A binder for this site on the release factor glutamine methyltransferase from Nitrososphaerota faces a mixed chemical problem. Aromatic and aliphatic side chains on the target's loops lie close to charged groups on a helix and neighboring strands, so the binder has to cover oily surface without leaving those charges short of partners. The structures here are models, and every effect on binding is a computed estimate that no experiment has tested.

Target sequence: MGSEPPVYQPAEDTWLLIDCISGLTFGGVVVEVGSGSGVVSRHIAERGVEVVAIEISEAAARSTLENCSHLPSLVHVIVGDKLSPLRPSSRISLIASNPPYLPSENTSDITTEGGQTGAEFAISLIDGSEEFLEAGAKLVLITSTLGNVEAITRHATAKGLSLRHIASKRLFFEEIRCYELWKDGLESKL

Starting binder, a helical minibinder of 93 residues: NIKEFLKELIDELEEEEDEDFDEEKIKAEFKKKIQEQGQNTNKKFRQLFSVMLEILGDEDEEKITKLQYKLSKRFLENPDEMQDFLDLFDKNQ

Folding the sequences together gives this model.
Amino acid sequence: MGSEPPVYQPAEDTWLLIDCISGLTFGGVVVEVGSGSGVVSRHIAERGVEVVAIEISEAAARSTLENCSHLPSLVHVIVGDKLSPLRPSSRISLIASNPPYLPSENTSDITTEGGQTGAEFAISLIDGSEEFLEAGAKLVLITSTLGNVEAITRHATAKGLSLRHIASKRLFFEEIRCYELWKDGLESKL
Amino acid sequence: NIKEFLKELIDELEEEEDEDFDEEKIKAEFKKKIQEQGQNTNKKFRQLFSVMLEILGDEDEEKITKLQYKLSKRFLENPDEMQDFLDLFDKNQ
């Protein structure tokens, strides 16, 4: 085991997130939390959109930086914990994330900070997004029916957020879902 | 590469005679095994089934579904073979 965790490679959840983001209108900066290999951030930035990519893993942050090295004026990479490095801003139009979704077990997987239910990362991100959503941003999350989707959706509803299931990818053993979350009563100035 | 190995297995499964088995039970047992694995192992299953869909391309949905059941049953009955396929994703450096 090296000093840094392995970087998550793109899969069907990565492509689903790209498709979902591609179907949305961007008026400002996009923040990707947990940018991994950088494929999602790269696709966003290739459309001329400014991206802040936040990743707790230095190895993953370097992968994101390398994948986006042809777009240095559009992609800004931060090593940090979710949204903690940022202040709410009306310039931020979208927060996107593909968080961990399985419960912690007796494994050496560094991403097990997702806790007992597997929803803790997503729930923490929803909580940390609240002021950004009040400023007009939307949050786009990838989930899986292998994880605790109900805990995530119930938490969002309890926080007074609106939630829409905007896309899915069905595999034999799971459905990967993309949800859009926002604060009702706010008109986007996008 | 994993695509070539998986295609050979799919071809083998396609040539096997269909047996009367409870497909919903197989799906449930396979899902439970996946959920008991760690996050990294589940991501490998995502990649494996995505490669399977890539191989099958434009085949009809009923045929794809039947082959997914056969593959899942094969892996439940042959965990060493399953592990061999999962390990191939670690060797694609």
């Amino acid at each position: 085991m090296g000093s840094e965790p392995p970087v998550y490679q793109p899969a069907e959840d990565t492509w689903l997130l790209i498709d979902c983001i591609s179907g949305l209108t961007f008026g400002g900066v996009v923040v990707e939390v947990g940018s991994g290999s950088g494929v999602v951030s790269r696709h966003i930035a290739e459309r001329g959109v400014e991206v802040v990519a936040i990743e707790i893993s230095e190895a993953a942050a370097r992968s994101t930086l390398e994948n986006c090295s042809h777009l240095p004026s559009l992609v800004h990479v931060i090593v940090g914990d979710k949204l903690s490095p940022l202040r709410p801003s009306s310039r931020i139009s979208l927060i996107a994330s593909n968080p961990p979704y399985l419960p912690s077990e007796n494994t050496s997987d560094i991403t097990t900070e997702g806790g007992q239910t597997g929803a803790e990362f997503a729930i923490s991100l929803i909580d940390g997004s609240e002021e950004f959503l009040e400023a007009g941003a939307k949050l786009v999350l990838i989930t899986s029916t292998l994880g605790n989707v109900e805990a995530i959706t119930r938490h969002a509803t309890a926080k007074g957020l609106s939630l829409r299931h905007i896309a899915s990818k069905r595999l034999f053993f799971e459905e990967i879902r993309c949800y859009e979350l926002w604060k009702d009563g706010l008109e986007s100035k996008l | 590469n994993i695509k070539e190995f998986l295609k050979e297995l799919i071809d083998e499964l396609e040539e096997e005679e269909d047996e009367d088995f409870d497909e919903e039970k197989i799906k449930a047992e396979f899902k439970k095994k996946i959920q008991e694995q760690g996050q990294n192992t589940n991501k490998k299953f995502r990649q494996l089934f995505s490669v399977m869909l890539e191989i099958l391309g434009d085949e009809d949905e009923e045929k794809i579904t039947k082959l997914q059941y056969k593959l899942s049953k094969r892996f439940l009955e042959n965990p060493d073979e399953m592990q061999d396929f999962l390990d191939l994703f670690d060797k694609n450096q």

In the starting model, binder helices 2, 3 and 4 gather around target F172 and F173. Binder Q35, Q39 and N42 meet the target loops bearing Y101, L102 and L146, while binder R46 forms salt bridges with target D13 and E174. Each round mutates the reference, meaning the best binder so far, and is judged against it.

## Round 1: N40W/F45M/Q68N

Relative to the starting reference, N40W/F45M/Q68N is predicted to weaken the interaction. The tryptophan reaches target Y8, which N40 did not, while M45 and N68 keep their predecessors' partners, target F173 and F172. Binder K27, however, loses contact with target F172. The smaller side chains may cover the aromatic pair less fully, though no mutation is tested alone. The reference stays.

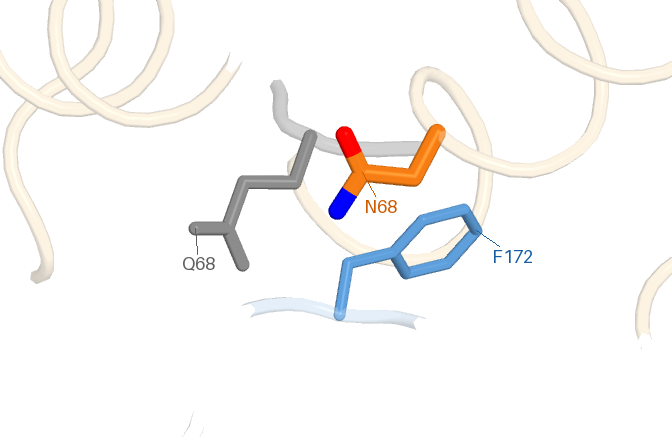
Q68N beside target F172, with the old side chain in gray, the new one in orange and the target in blue. The close-ups each come from a single predicted structure, whose polar contacts are dashed; a bond that most other predictions lack is treated as absent in the text.

## Round 2: S50K

The S50K variant is predicted to bind tighter than the reference. In helix 3, serine hydrogen-bonded to target E12, whereas lysine only grazes it, so direct contacts do not explain the gain. A positive charge near acidic target E12 and D13 may help even without a steady salt bridge. S50K is carried forward.

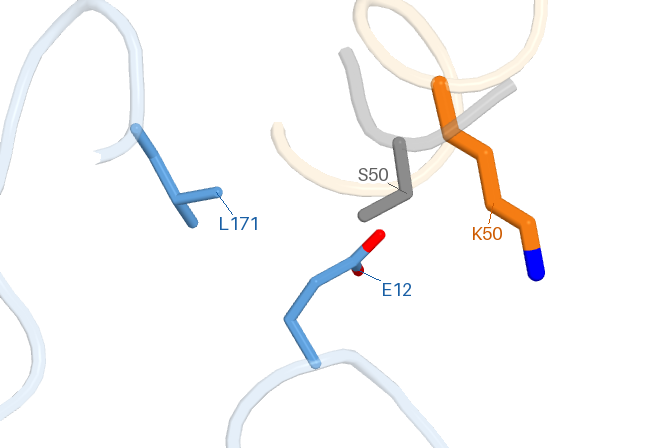
S50K with target E12 and L171.

## Round 3: I34Q/G38P/F49Y

With I34Q/G38P/F49Y, the binder is expected to bind far less tightly. The variant has no reliable modeled placement, so its contacts cannot be read. Binder I34 lay against target F173 in the starting model, and G38 sits in the loop skirting target L102, P103 and E105. Glutamine may suit the aromatic surface poorly, or proline may strain the loop, but neither can be separated from F49Y. All are discarded.

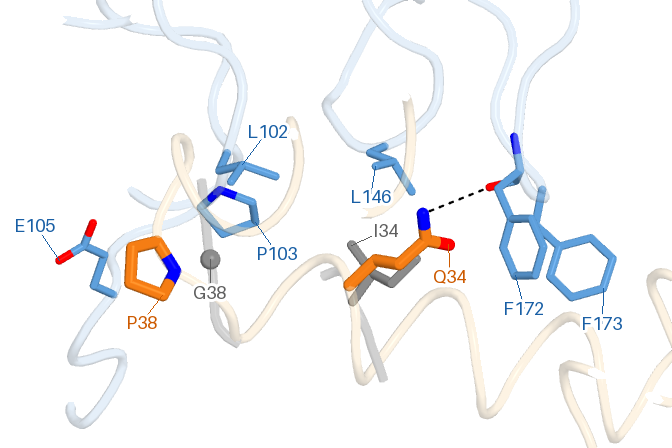
I34Q and G38P with target L102, P103, E105, L146, F172 and F173.

## Round 4: K43R/F45D/R46K

Given K43R/F45D/R46K, predicted binding drops sharply, and the model cannot settle on a complex. In helix 3 of the reference, K43 touches target Y8, F45 touches target F173, and R46 bonds to target Y8, D13, Y101 and E174. Aspartate is a poor partner for a phenyl ring, and lysine keeps arginine's charge without its broad hydrogen-bonding group. Either could contribute, and the reference is retained.

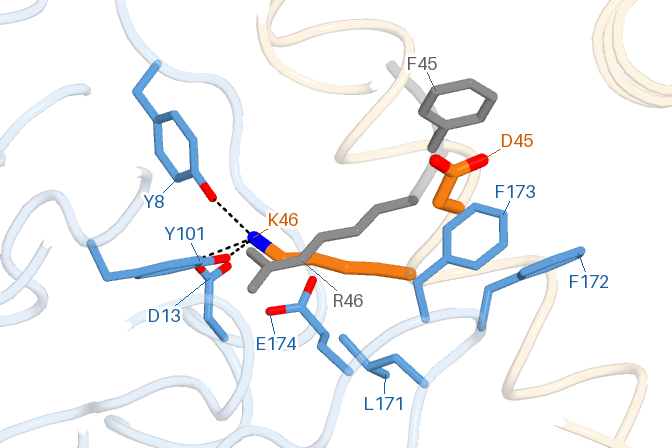
R46K and F45D with target Y8, D13, Y101, L171 and F172 to E174.

## Round 5: Q35I

For predicted binding, Q35I is detrimental. The glutamine in helix 2 rested against target L102 and L146 and hydrogen-bonded to the L146 backbone. Isoleucine cannot make that bond, and here it touches target P103 instead of the leucines. In this setting it seems to give up a polar contact without a good nonpolar fit in return, and it is not kept.

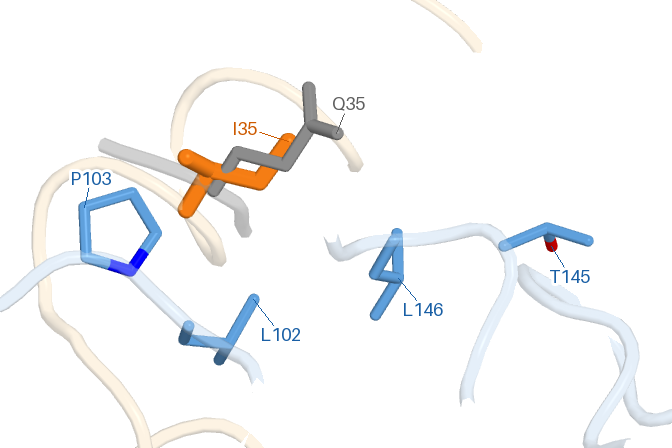
Q35I with target L102, P103, T145 and L146.

## Round 6: D84K

Relative to the reference, D84K makes the modeled interaction neither appreciably stronger nor weaker. Neither side chain at this helix 5 position has a lasting contact with the target, which probably explains why a charge reversal matters so little. D84 remains.

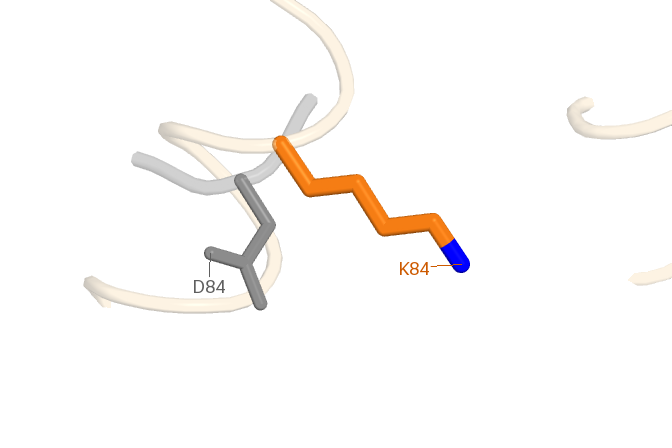
D84K, with no target residue near enough to be drawn.

## Round 7: G38R/Q39M/R46I

The G38R/Q39M/R46I variant is predicted to bind much more weakly than the reference, and its position on the target is unresolved. Methionine lacks the amide of Q39, which hydrogen-bonded to the backbone of target Y101 and L102. Isoleucine cannot replace the salt bridges of R46, and arginine adds bulk to a closely placed binder loop. Any of these could be responsible, and none is kept.

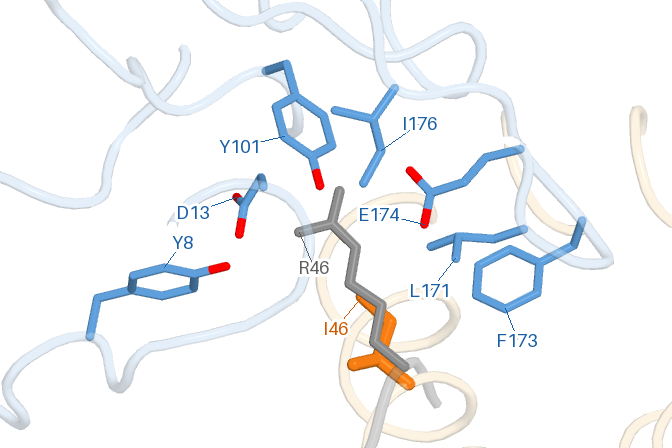
R46I, with the variant superimposed on the earlier design's pose, among target Y8, D13, Y101, L171, F173, E174 and I176.

## Round 8: Q68M

With Q68M, the binder is expected to bind less tightly. Both side chains in helix 4 lie against target F172, while target F173 trades binder F45 for K27 and S72. These shifts offer no clear explanation, but a more hydrophobic residue is evidently not enough at this position. The reference stands.

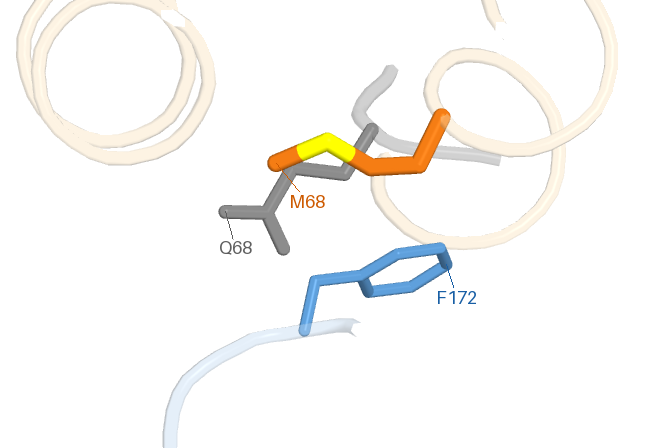
Q68M beside target F172.

## Round 9: F30M/F49Y/Q68E

Predicted binding rises with F30M/F49Y/Q68E. Methionine keeps the contact that F30 made with target F173. Binder position 49 moves from target F172 and F173 to the stretch from R170 to F172. Glutamate 68 still touches target F172 and adds a salt bridge to target R170, which also gains a hydrogen bond from binder T65.

Engaging that arginine is a plausible source of the gain, although the mutations share the credit. F49Y was also present in round 3, so a poor combination need not condemn each member. All three are carried forward.

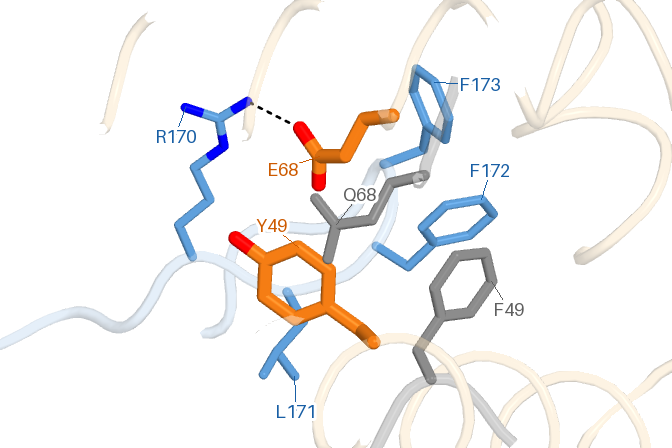
F49Y and Q68E with target R170, L171, F172 and F173.

## Round 10: M30Y/Q35V/Q39Y

In the prediction, M30Y/Q35V/Q39Y is strongly detrimental to binding. Y30 reaches target F172 as well as F173, and Y39 leaves target Y8 to lie along P100 to L102, with hydrogen bonds to their loop's backbone. Valine, however, gives up the hold of Q35 on target L102 and L146 for P103, and binder N42 also loses target L102. Poorer coverage of the leucines may outweigh the additions. The variant is dropped.

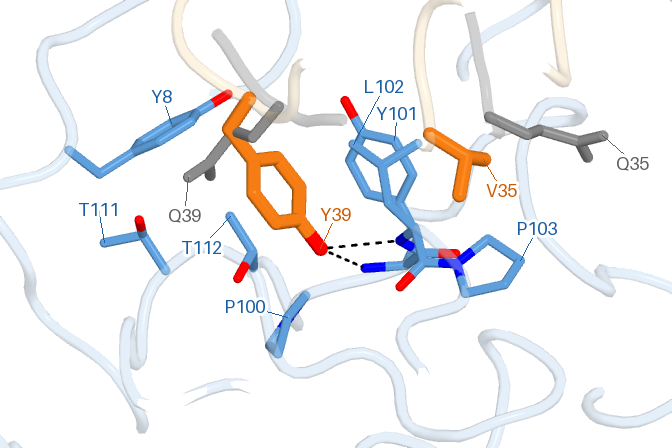
Q39Y and Q35V with target Y8, P100 to P103, T111 and T112.

## Round 11: R46E/L48A/E68V

Relative to the reference, R46E/L48A/E68V makes the predicted interaction far weaker. Glutamate 46 replaces the salt bridges to target D13 and E174 with a like charge close to E174. Alanine loses the contact of L48 with target F172, and valine loses the bridge from E68 to target R170. The binder shifts on the target, plausibly because both charge pairings are gone. The reference is unchanged.

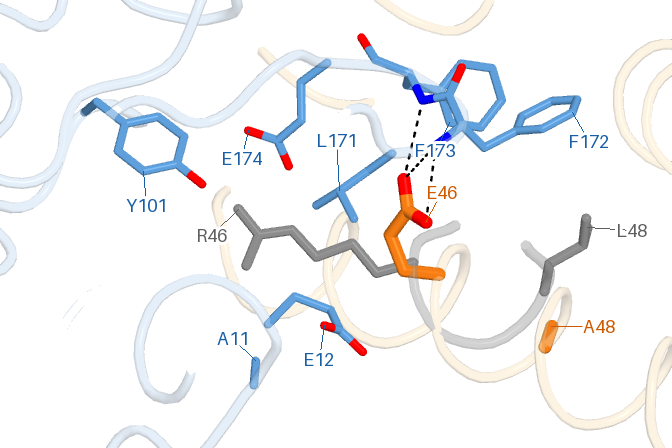
R46E and L48A with target A11, E12, Y101 and L171 to E174.

## Round 12: K31Q/E36K/K43L

The K31Q/E36K/K43L variant is predicted to bind tighter than the reference. Glutamine keeps the contacts of K31 with target L146 and F173 and adds a hydrogen bond to the F173 backbone. Binder position 36 stays clear of the target, and L43 only brushes target A11, where lysine had met Y8. The new bond is the most visible candidate, though it is not tested alone. The set is adopted.

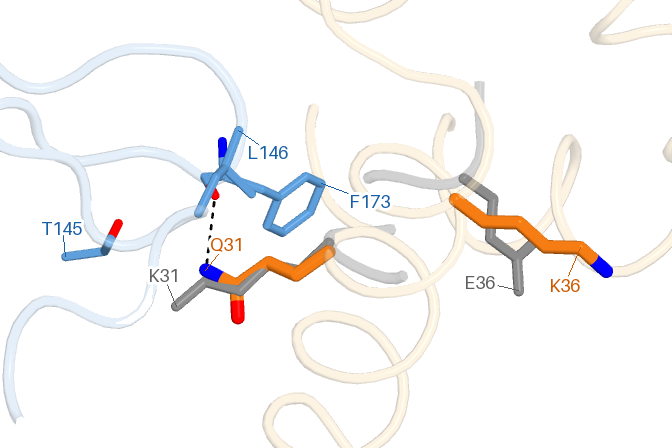
K31Q and E36K with target T145, L146 and F173.

## Round 13: Q35I/S72G/K91E

With Q35I/S72G/K91E, the binder is expected to bind more tightly. Isoleucine again forfeits the backbone hydrogen bond, but unlike in round 5 it stays against target L102 and L146. Glycine 72 gives up most of serine's contact with target F173, while binder I26 gains F173 and binder L71 and F75 gain target F172. Position 91 remains off the interface.

Removing the serine side chain may let helix 4 settle closer to the rings. The effect of Q35I may depend on its surroundings, or its companions may outweigh a cost. This variant becomes the reference.

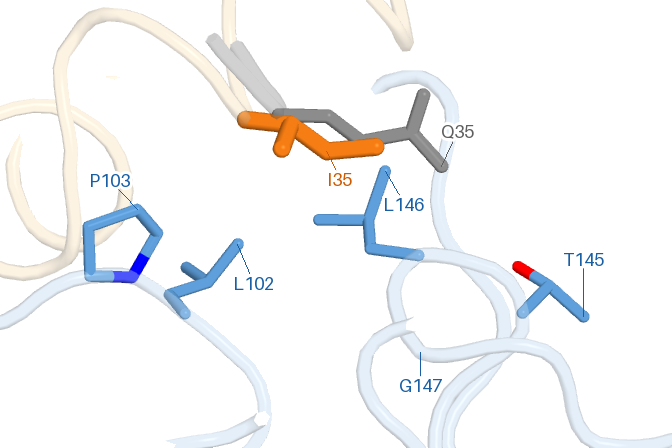
Q35I with target L102, P103, T145, L146 and G147.

## Round 14: K27Y

Given K27Y, predicted binding stays about level. Tyrosine in helix 2 preserves lysine's contact with target F173 and adds a hydrogen bond to target T145, as does binder Q31. The extra bonds bring no clear benefit, perhaps because they merely replace bonds to water. K27 is retained.

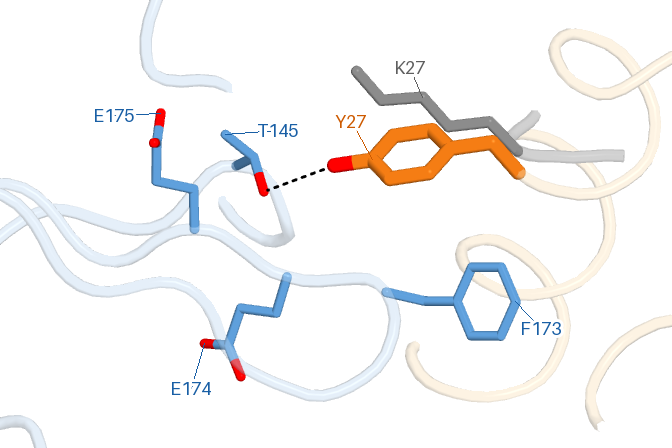
K27Y with target T145, F173, E174 and E175.

## Round 15: K27I/R46M/Y49V

For predicted binding, K27I/R46M/Y49V is detrimental. I27 still meets target F173. Methionine lies against target D13, L171 and I176 but lacks the salt bridges of R46 and its hydrogen bond to target Y101. Valine no longer reaches target R170 as Y49 did, although binder E61 now pairs with it. The lost arginine bonds are a likely cost, and the reference stays.

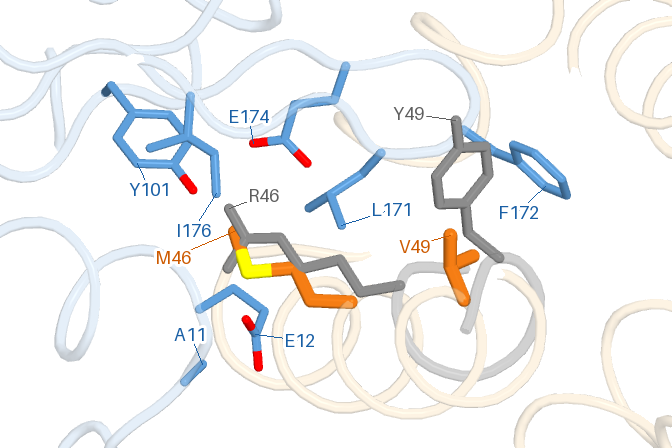
R46M and Y49V with target A11, E12, Y101, L171, F172, E174 and I176.

## Round 16: R46G/Y49F/E68F

Relative to the reference, R46G/Y49F/E68F greatly weakens the modeled interaction. F49 keeps the partners of tyrosine, but glycine removes nearly all the contacts of R46. F68 touches target F172 without glutamate's bonds to target R170 and the F173 backbone. The binder is displaced, and a new salt bridge from its K50 to target E12 apparently cannot compensate. The mutations are discarded.

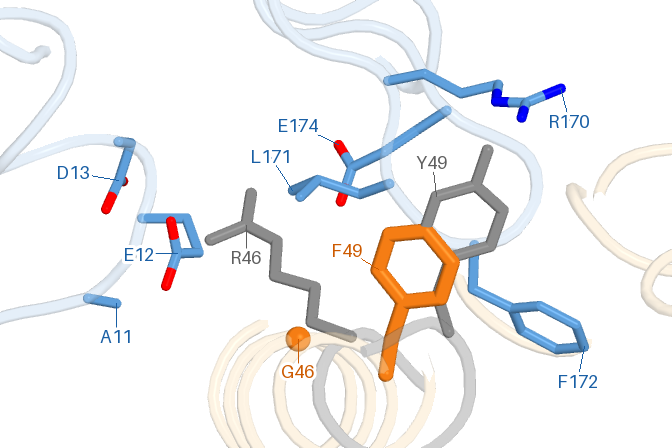
R46G and Y49F with target A11, E12, D13, R170, L171, F172 and E174.

## Round 17: G38V/F45M/E68Y

The G38V/F45M/E68Y variant is predicted to bind far more weakly than the reference. M45 keeps the contact of F45 with target F172. Y68 touches both target phenylalanines and bonds to the nearby backbone, but the salt bridge to target R170 is gone. Valine lacks even glycine's light contact with the target loop, and binder I35 and N42 lose target L102. A disturbed binder loop and the missing charge may both matter. The reference is retained.

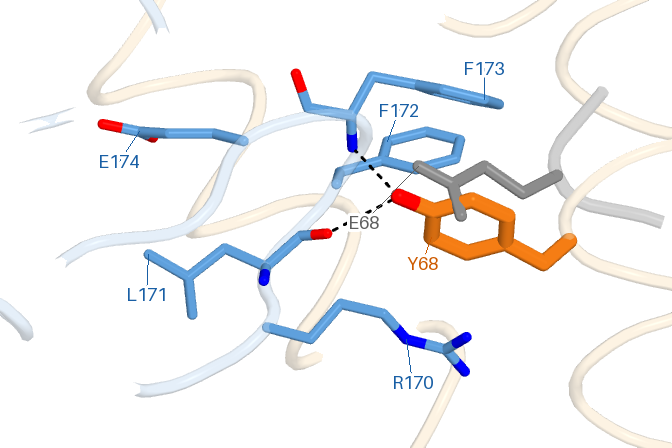
E68Y with target R170, L171, F172, F173 and E174.

## Round 18: E68G

With E68G, the binder is expected to bind less tightly. Glycine loses the salt bridge to target R170, the hydrogen bond to the F173 backbone and most contact with the two rings. This single mutation shows that glutamate contributes in the model, though it cannot separate charge from packing or from glycine's tendency to loosen a helix. E68 stays.

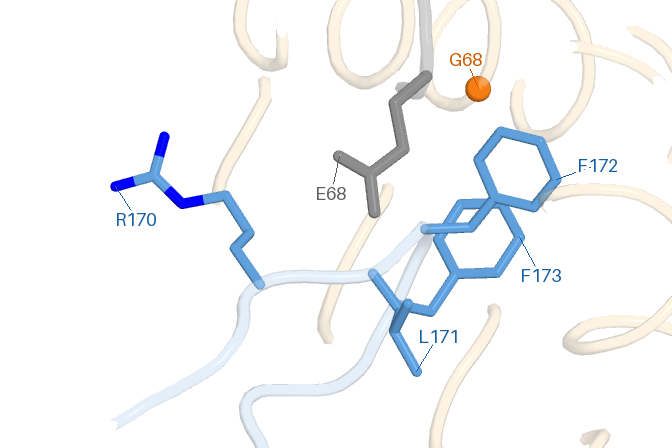
E68G with target R170, L171, F172 and F173.

## What the target asks of a binder

The best design is the round 13 variant, which carries F30M/K31Q/Q35I/E36K/K43L/F49Y/S50K/Q68E/S72G/K91E. It has a confidently modeled interface and is predicted to bind far better than the starting binder.

Final sequence: NIKEFLKELIDELEEEEDEDFDEEKIKAEMQKKIIKQGQNTNLKFRQLYKVMLEILGDEDEEKITKLEYKLGKRFLENPDEMQDFLDLFDENQ

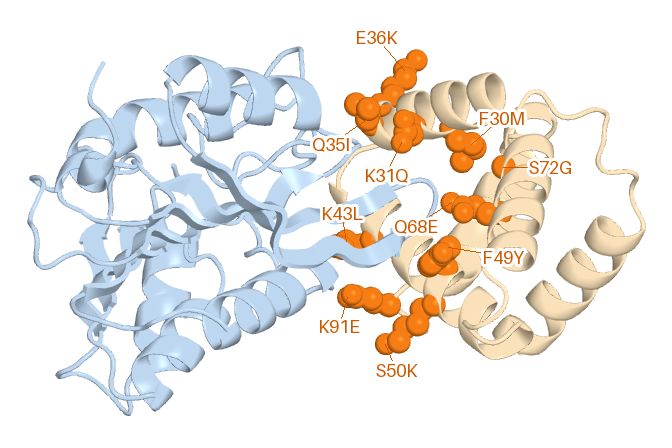
The whole final complex, with the target in pale blue, the binder in pale orange and side chains that differ from the start as orange spheres.

The predictions favor a largely nonpolar enclosure for target F172 and F173, supplied by binder I26, M30, F45, L48, Y49, Y69, L71 and F75, with Q31 bonding to the target backbone. Binder I35 covers target L102 and L146, though isoleucine there was favored only in combination.

They also favor complementary charges alongside this patch: arginine at binder position 46 for target D13 and E174, glutamate at 68 for target R170, and lysine at 50 near target E12. Every variant lacking R46 or G38 fares worse, although each carries other mutations too. The predictions argue against acidic residues at binder positions 45 and 46, larger residues at 38, and trading the charged partners for hydrophobic bulk.